User: The target is a DUF2513 domain-containing protein from a Gemmatimonadales bacterium.

Target sequence: MKRDSILLARILKTIEAAPYDFSDTPLDLDLEGYSEDAIAYHVLLLHEAGMITASTHGISDDGRIRPRPIRLTWKGHEYLERTANGMSEEA

Starting nanobody, numbered sequentially along the chain: QVQLVESGGGSVQAGGSLRLSCAASGSGYRIERMGWYRQAPGKQRELVAAISRSGYATYADFVKGRFTISRDNAKNTVYLQMNSLKPEDTAVYYCKASAASYRDPEYAYPYWGQGTQVTVSS

The predicted pose of the binder on its target:
């Protein structure tokens, strides 16, 4: 599966927009246009890159690893701030 | 092509119960997230509940434990058990399913049912 930079950005923005209640409850992402497998793969990539914390111990009913995001890390916030500044300058 | 067939709507008095069903069919597609939305006259369509292919359920705040979503993956069917119904629950309820083609498994597209009327009288 190819890495999709649009999907990575949408995942990060969705996590940023979610309220954080200090329970570390994983989020359930519903991103129109993308399959559940595509979303799960990119959550895994963001976790690997240190941009999010995620639940990686969950196993779905079909025995597949189902990573689910919890929150942005410091690095994840910095990444979004840099891209948001670039988008603002384009306007 | 994915088709959705809804059933179980109708009229009930406040405090009553209804069970909605929606069966999805589509050769060459994997049915992923399924859910229910509703729209009352003069209002925007809003999420009621959704359930992932793996069974993870999400509910709107106004549900407050009154509704339960479930699915049978063998039948590609989603259910909404609606208990303790209130007049404010009166709306057209729409089934939504996300489906991915086996030939292009990275992407999934939304499909909508025709809607079923739920009327709760006091």
């Amino acid at each position: 599966m190819k890495r999709d930079s649009i999907l990575l950005a949408r995942i990060l923005k969705t996590i940023e927009a979610a309220p954080y209640d200090f329970s570390d409850t994983p989020l359930d992402l519903d991103l129109e246009g993308y399959s559940e497998d595509a979303i799960a793969y990119h959550v895994l990539l963001l976790h690997e890159a240190g941009m999010i914390t995620a639940s990686t111990h969950g196993i779905s009913d079909d025995g597949r690893i189902r990573p689910r995001p919890i929150r942005l890390t410091w690095k994840g916030h910095e990444y979004l701030e840099r891209t948001a500044n670039g988008m603002s300058e384009e306007a | 092509q994915v088709q959705l067939v809804e059933s179980g709507g109708g009229s009930v008095q406040a405090g009553g119960s209804l069970r909605l069903s929606c069966a999805a069919s589509g050769s060459g597609y994997r049915i992923e997230r399924m859910g229910w939305y509703r729209q009352a006259p003069g209002k925007q369509r809003e999420l009621v509940a959704a359930i992932s292919r793996s069974g993870y359920a999400t509910y709107a705040d106004f549900v407050k434990g009154r509704f339960t979503i479930s699915r049978d993956n063998a039948k590609n069917t989603v259910y909404l058990q609606m208990n303790s119904l209130k007049p404010e629950d009166t709306a057209v309820y729409y089934c939504k399913a996300s489906a991915a083609s086996y030939r292009d498994p990275e992407y999934a597209y939304p499909y909508w049912g025709q809607g079923t009327q739920v009327t709760v009288s006091s």

Advisor: Every structure and effect on binding described here comes from computation, not experiment.

User: The first trial makes S54G and T58K in the nanobody's CDR2. Ser54 rests against target Ser60, and Thr58 hydrogen-bonds to target Asp28. What happens?

Advisor: The pair is predicted to be tolerated, without gain, so the starting design remains the reference. Gly54 and Lys58 only graze the target, suggesting that neither original contact is essential.

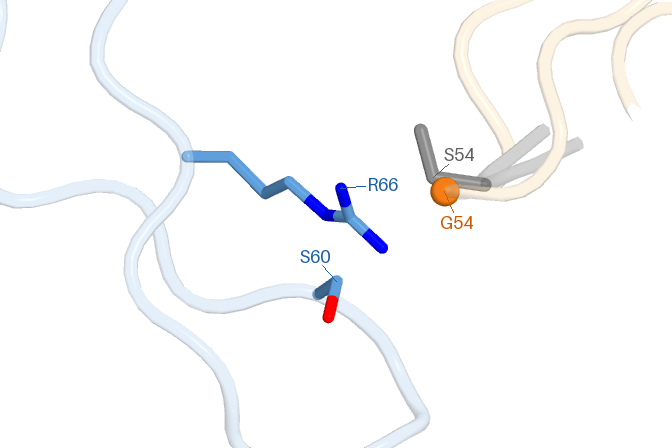
S54G near Ser60 and Arg66, with the old side chain gray, the new residue orange and target residues blue. Each close-up shows one of several predicted models, with close polar atoms joined by dashes; some don't hold up in repeat predictions, and the text doesn't count them.

User: What about S52R with Y56R? Ser52 brushes target Glu36, while Tyr56 lies against target Asp28 and Arg68.

Advisor: The modelled interface is about as good as before, and the reference stays. Arg52 reaches the target's Leu29 backbone, and Arg56 pairs with Asp28 but sits near the like-charged Arg68. Binder Arg33 loses its own salt bridge to Asp28 as other pairings shift, so gains and losses may cancel.

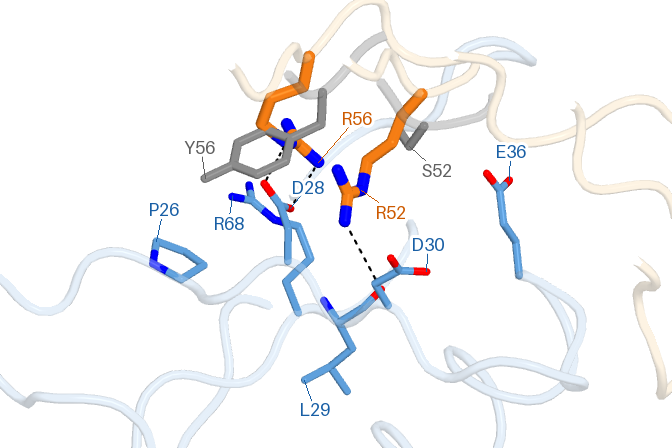
S52R and Y56R with target Asp28, Leu29, Glu36 and Arg68.

User: In CDR3, Ala108 makes a backbone hydrogen bond with target Gly33 and touches Ser35. How does A108K fare?

Advisor: It is predicted to diminish binding, and no reliable pose emerges. A long lysine may not fit where the backbones approach so closely.

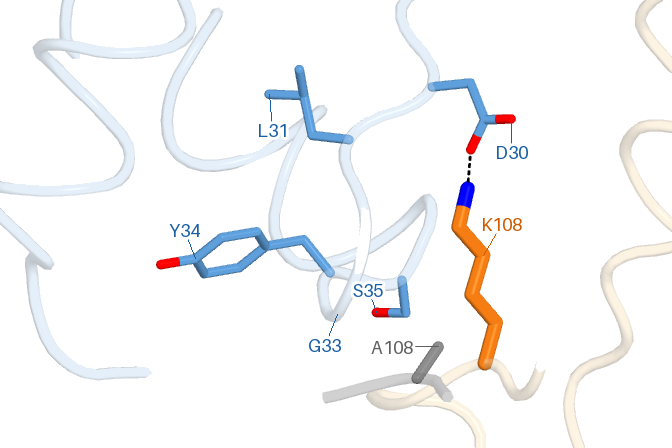
A108K beside target Gly33, Tyr34 and Ser35.

User: And R33E in CDR1? Arg33 forms salt bridges with target Asp28 and Asp30, plus hydrogen bonds to Leu29 and Glu36.

Advisor: The modelled interface deteriorates, leaving the nanobody's placement uncertain. Glutamate probably replaces attraction to those aspartates with repulsion.

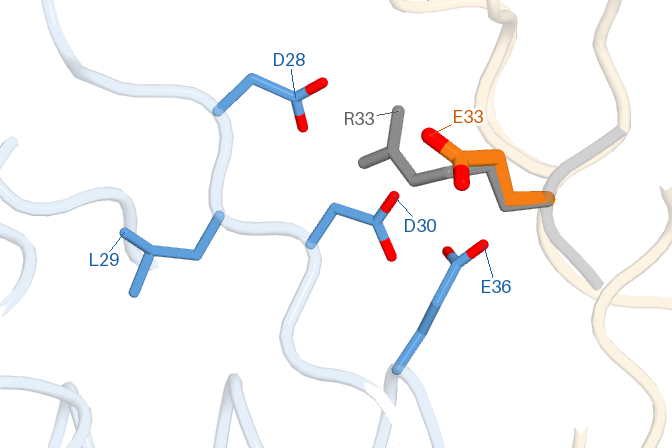
R33E overlaid on the reference pose, with target Asp28, Asp30 and Glu36.

User: What does S54Y do to the spot where serine touches target Ser60?

Advisor: It is predicted to boost binding and becomes the reference. Tyr54 keeps that contact, adds packing against target Glu36 and Arg66, and hydrogen-bonds to Asp37. Its ring likely covers surface that serine cannot reach.

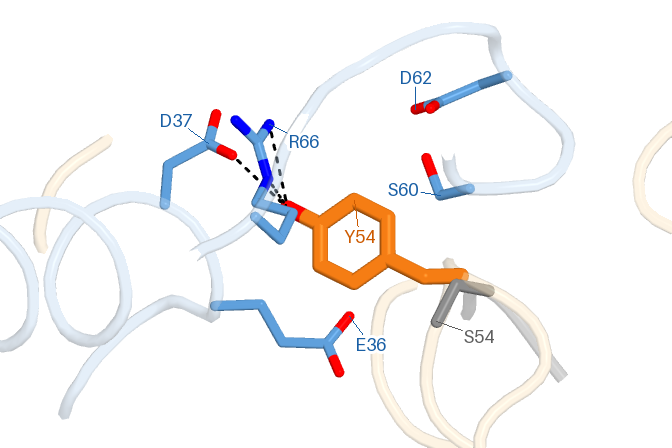
S54Y among target Glu36, Asp37, Ser60 and Arg66.

User: Now take E32D with Y56W. Glu32 touches target Ser35 and Glu36, hydrogen-bonding to the latter's backbone. Tyr56 contacts Asp28 and hydrogen-bonds to Arg68.

Advisor: The modelled interface improves, and both changes are carried forward. Asp32 keeps the bond to the Glu36 backbone, still close to that residue's negative charge. Trp56 lies against target Arg66 and Arg68. Broad aromatic rings suit arginine neighbours, but either change could be responsible.

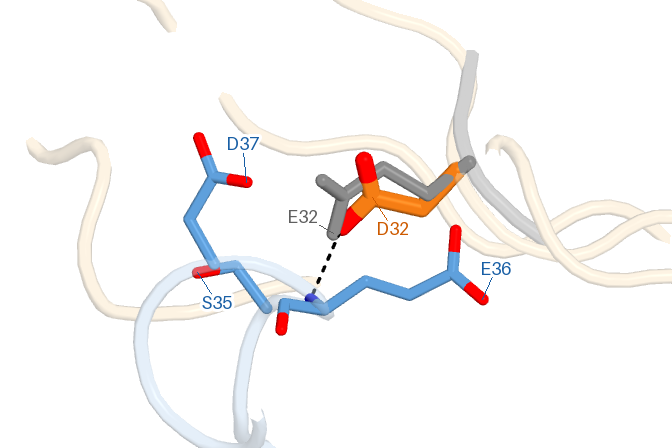
E32D next to target Ser35, Glu36 and Asp37.

User: Suppose Y54S comes with W56R. Tyr54 touches target Glu36 and hydrogen-bonds to Asp37 and Arg66, while Trp56 leans on Arg66 and Arg68.

Advisor: That combination is predicted to be damaging. Ser54 makes only faint contact, and Arg56 puts positive charge beside target Arg68. Losing tyrosine could explain it alone, since arginine at 56 is tolerated in the earlier pairing.

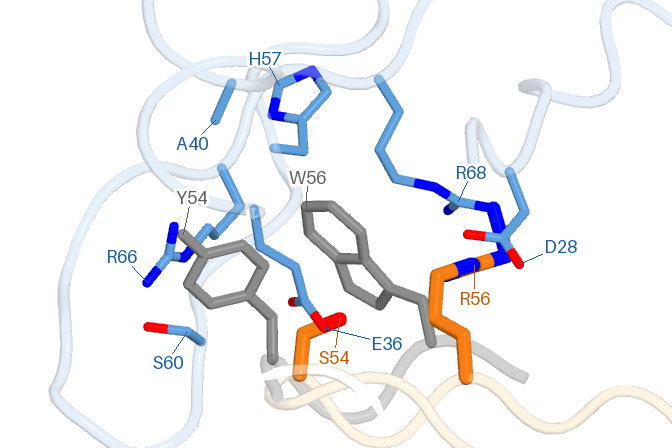
Y54S and W56R with target Glu36, Ser60, Arg66 and Arg68.

User: How about R30K and D32P in CDR1? Arg30 has a salt bridge to target Asp37, and Asp32 bonds to the Glu36 backbone.

Advisor: Predicted binding drops sharply, with no dependable pose. Lysine keeps the charge, whereas proline cannot supply the side-chain hydrogen bond and may distort the loop. That makes proline the likelier cause, though the changes are not separated.

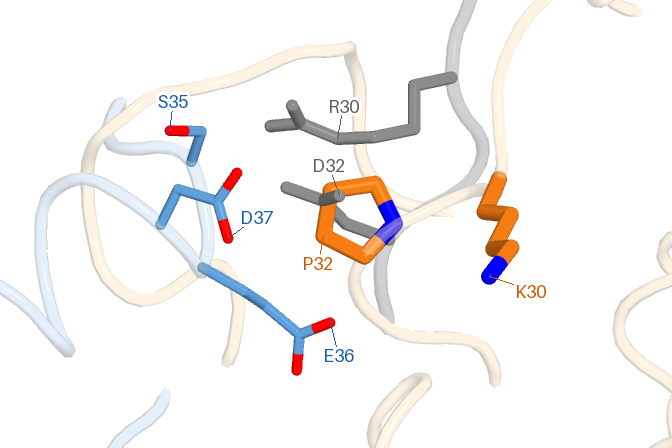
R30K and D32P overlaid on the reference pose, near target Ser35, Glu36 and Asp37.

User: Pro105 in CDR3 hydrogen-bonds through its backbone to target Ser35. What comes of P105H?

Advisor: The modelled interface deteriorates greatly, and the binder has no well-defined position. The contacts do not explain this, since histidine could offer the same backbone bond.

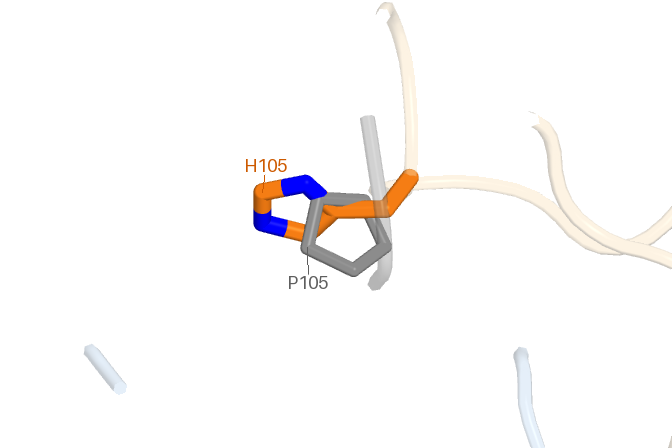
P105H overlaid on the reference pose, with no target residue close enough to draw.

User: What if R53Y joins Y54D? Arg53 pairs with target Asp37 and bonds through its backbone to Glu36. Tyr54 contacts those residues and Arg66.

Advisor: Together they are predicted to be severely damaging, and no trustworthy pose results. Removing a positive charge and adding a negative one beside Glu36 and Asp37 plausibly hurts, as does losing the ring at 54. Their shares are unknown.

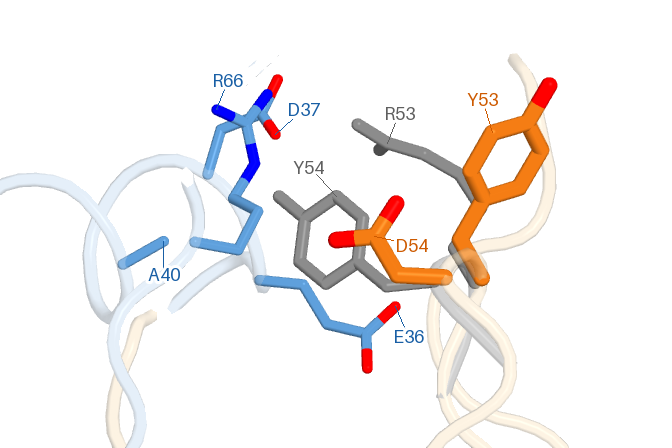
R53Y and Y54D overlaid on the reference pose, with target Glu36, Asp37 and Arg66.

User: Consider R33Y with Y54R. Arg33 pairs with target Asp28 and Asp30, and Tyr54 spans Glu36, Asp37 and Arg66.

Advisor: A large loss of binding is predicted, without a reliable model of the complex. Tyr33 cannot form salt bridges, and Arg54 might be repelled by target Arg66; either could matter.

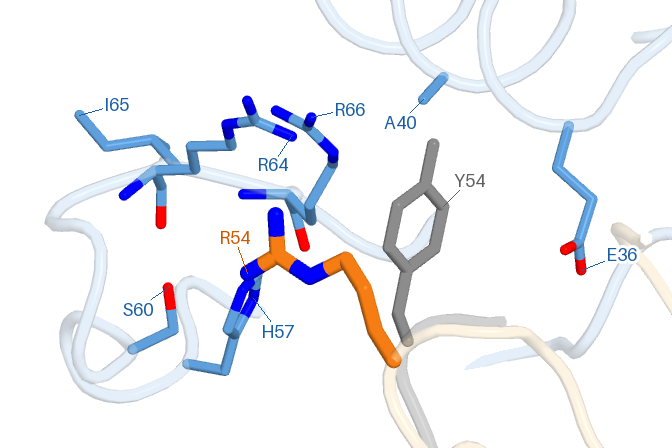
Y54R overlaid on the reference pose, near target Glu36, Arg64 and Arg66.

User: Asp32 bonds to the backbone of target Glu36 while sitting near its negative side chain. What does D32L do?

Advisor: It is predicted to diminish binding greatly, and the pose becomes uncertain. Leucine removes the charge repulsion but also the hydrogen-bond acceptor. That bond, which glutamate and aspartate both make, seems to matter more.

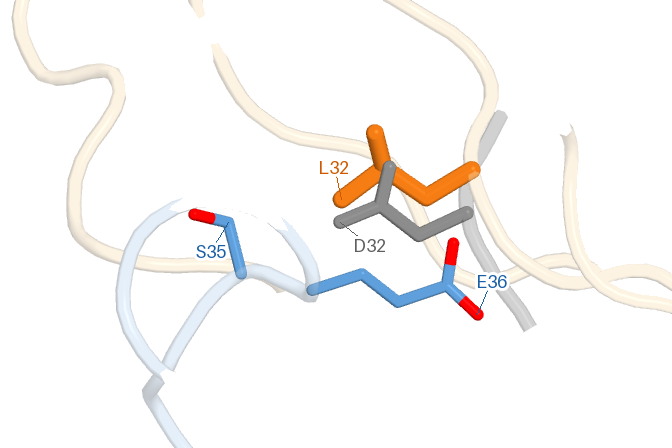
D32L beside target Ser35 and Glu36.

User: And Y54S with A108S? Tyr54 contacts target Glu36, Asp37 and Arg66, while Ala108 meets Gly33 and Ser35.

Advisor: The modelled interface deteriorates markedly. Ser108 keeps alanine's contacts, but Ser54 touches only target Ser60, and binder Asp32 loses its bond to Glu36. The missing tyrosine probably contributes, though a cost from Ser108 cannot be excluded.

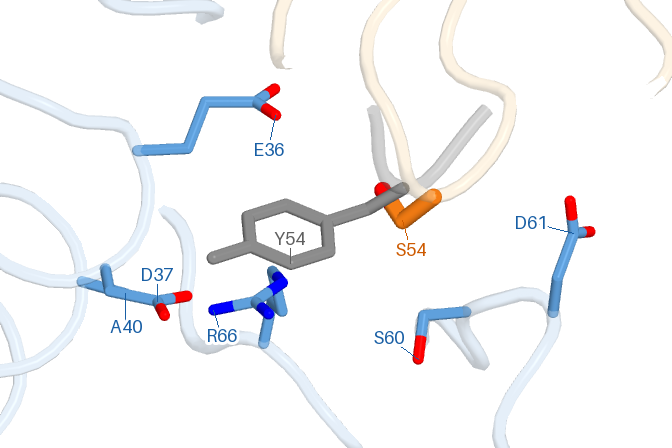
Y54S with target Glu36, Asp37, Ser60 and Arg66.

User: What happens with R33Q, where arginine pairs with target Asp28 and Asp30?

Advisor: Glutamine is predicted to be highly damaging and gives no convincing pose. It can donate hydrogen bonds but is shorter and neutral, so polarity alone appears insufficient.

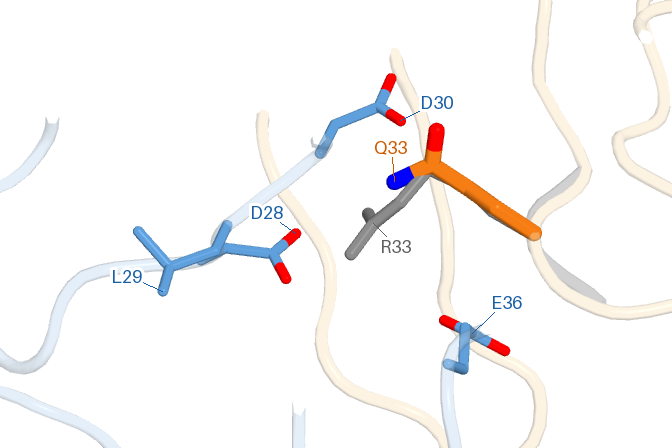
R33Q overlaid on the reference pose, facing target Asp28 and Asp30.

User: And R33S, replacing the same arginine at those aspartates?

Advisor: Predicted binding falls steeply, again without a settled pose. Serine lacks both the charge and the reach that this site seems to need.

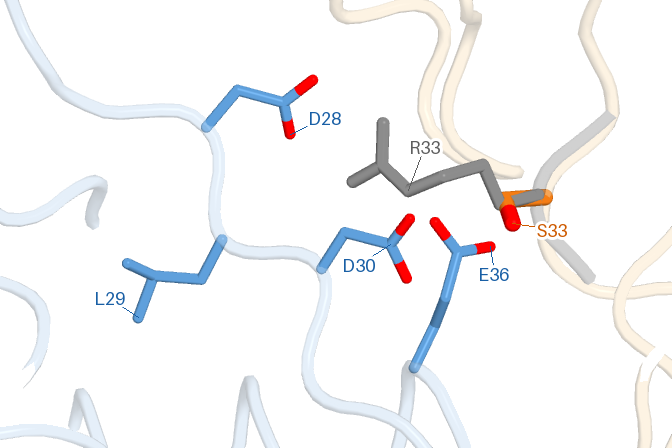
R33S overlaid on the reference pose, with target Asp28, Leu29 and Asp30.

User: How do P105D and E106S fare in CDR3? Both original residues bond to target Ser35 through their backbones, and Glu106 also touches Met1.

Advisor: The pair is predicted to be strongly advantageous and becomes the reference. Asp105 and Ser106 still bond to Ser35, while the Met1 contact goes, as does binder Tyr54's hydrogen bond to Arg66. These contacts do not account for the gain. The loop may sit more comfortably, but neither change can be credited alone.

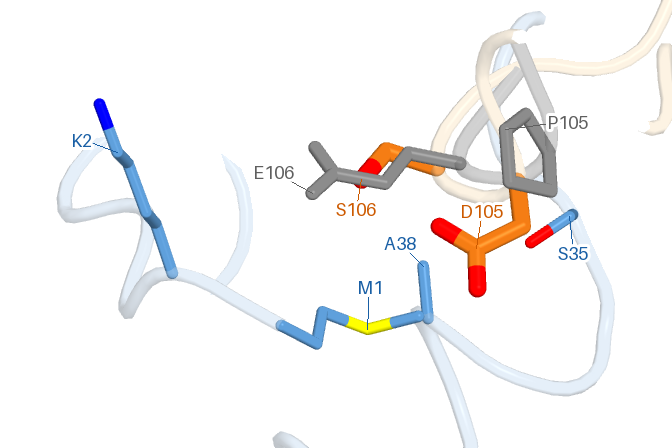
P105D and E106S near target Met1, Lys2, Ser35 and Ala38.

User: What about R33E with W56L? Arg33 pairs with target Asp28 and Asp30 and contacts Glu36, while Trp56 rests on Arg66 and Arg68.

Advisor: The modelled interface deteriorates substantially. Glu33 retains only the backbone bond to Glu36, Leu56 touches Asp28 instead of the arginines, and binder Tyr54 loses hydrogen bonds to Glu36 and Asp37. The charge reversal is probably a major cause, given its predicted harm alone.

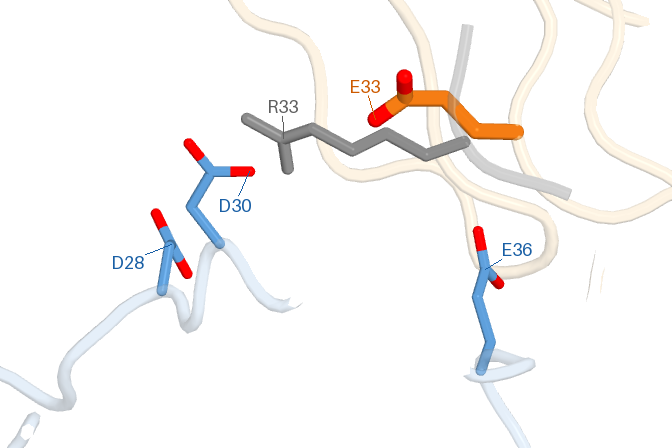
R33E with target Asp28, Asp30 and Glu36.

User: Which design is best overall?

Advisor: The one carrying E32D, S54Y, Y56W, P105D and E106S. It has a confidently modelled interface and is predicted to bind far better than the start.

Its sequence: QVQLVESGGGSVQAGGSLRLSCAASGSGYRIDRMGWYRQAPGKQRELVAAISRYGWATYADFVKGRFTISRDNAKNTVYLQMNSLKPEDTAVYYCKASAASYRDDSYAYPYWGQGTQVTVSS

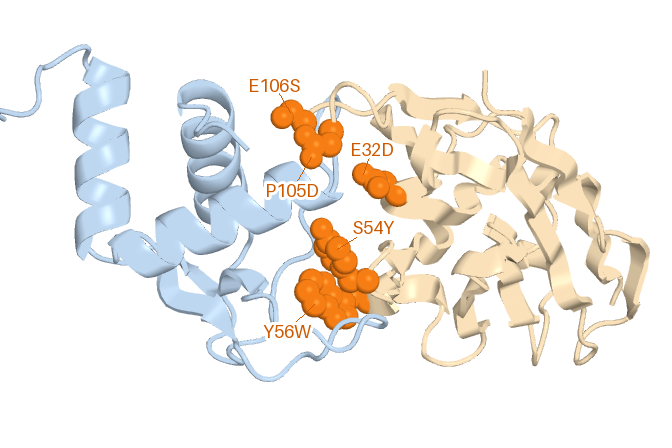
The final complex, with the target pale blue, the binder pale orange and the changed side chains as orange spheres.

User: What does this target want from a binder?

Advisor: The predictions favor positive charge facing its acidic residues. The clearest case is binder Arg33 at target Asp28 and Asp30, where every replacement tried fares worse. Arg30 and Arg53 pair with target Asp37, though neither is changed on its own.

They also favor tyrosine at binder position 54, reaching target Glu36, Asp37 and Arg66, and a hydrogen-bond acceptor such as aspartate at 32 for the Glu36 backbone. Tryptophan at 56 suits target Arg66 and Arg68, on weaker evidence. CDR3 follows target Gly33 to Ser35 largely through backbone bonds, with Asp105 and Ser106 favored as a pair, Tyr107 against target Tyr34, and a small alanine at 108.

The predictions argue against neutral or acidic residues at 33, leucine at 32, histidine at 105, lysine at 108, and giving up the ring at 54.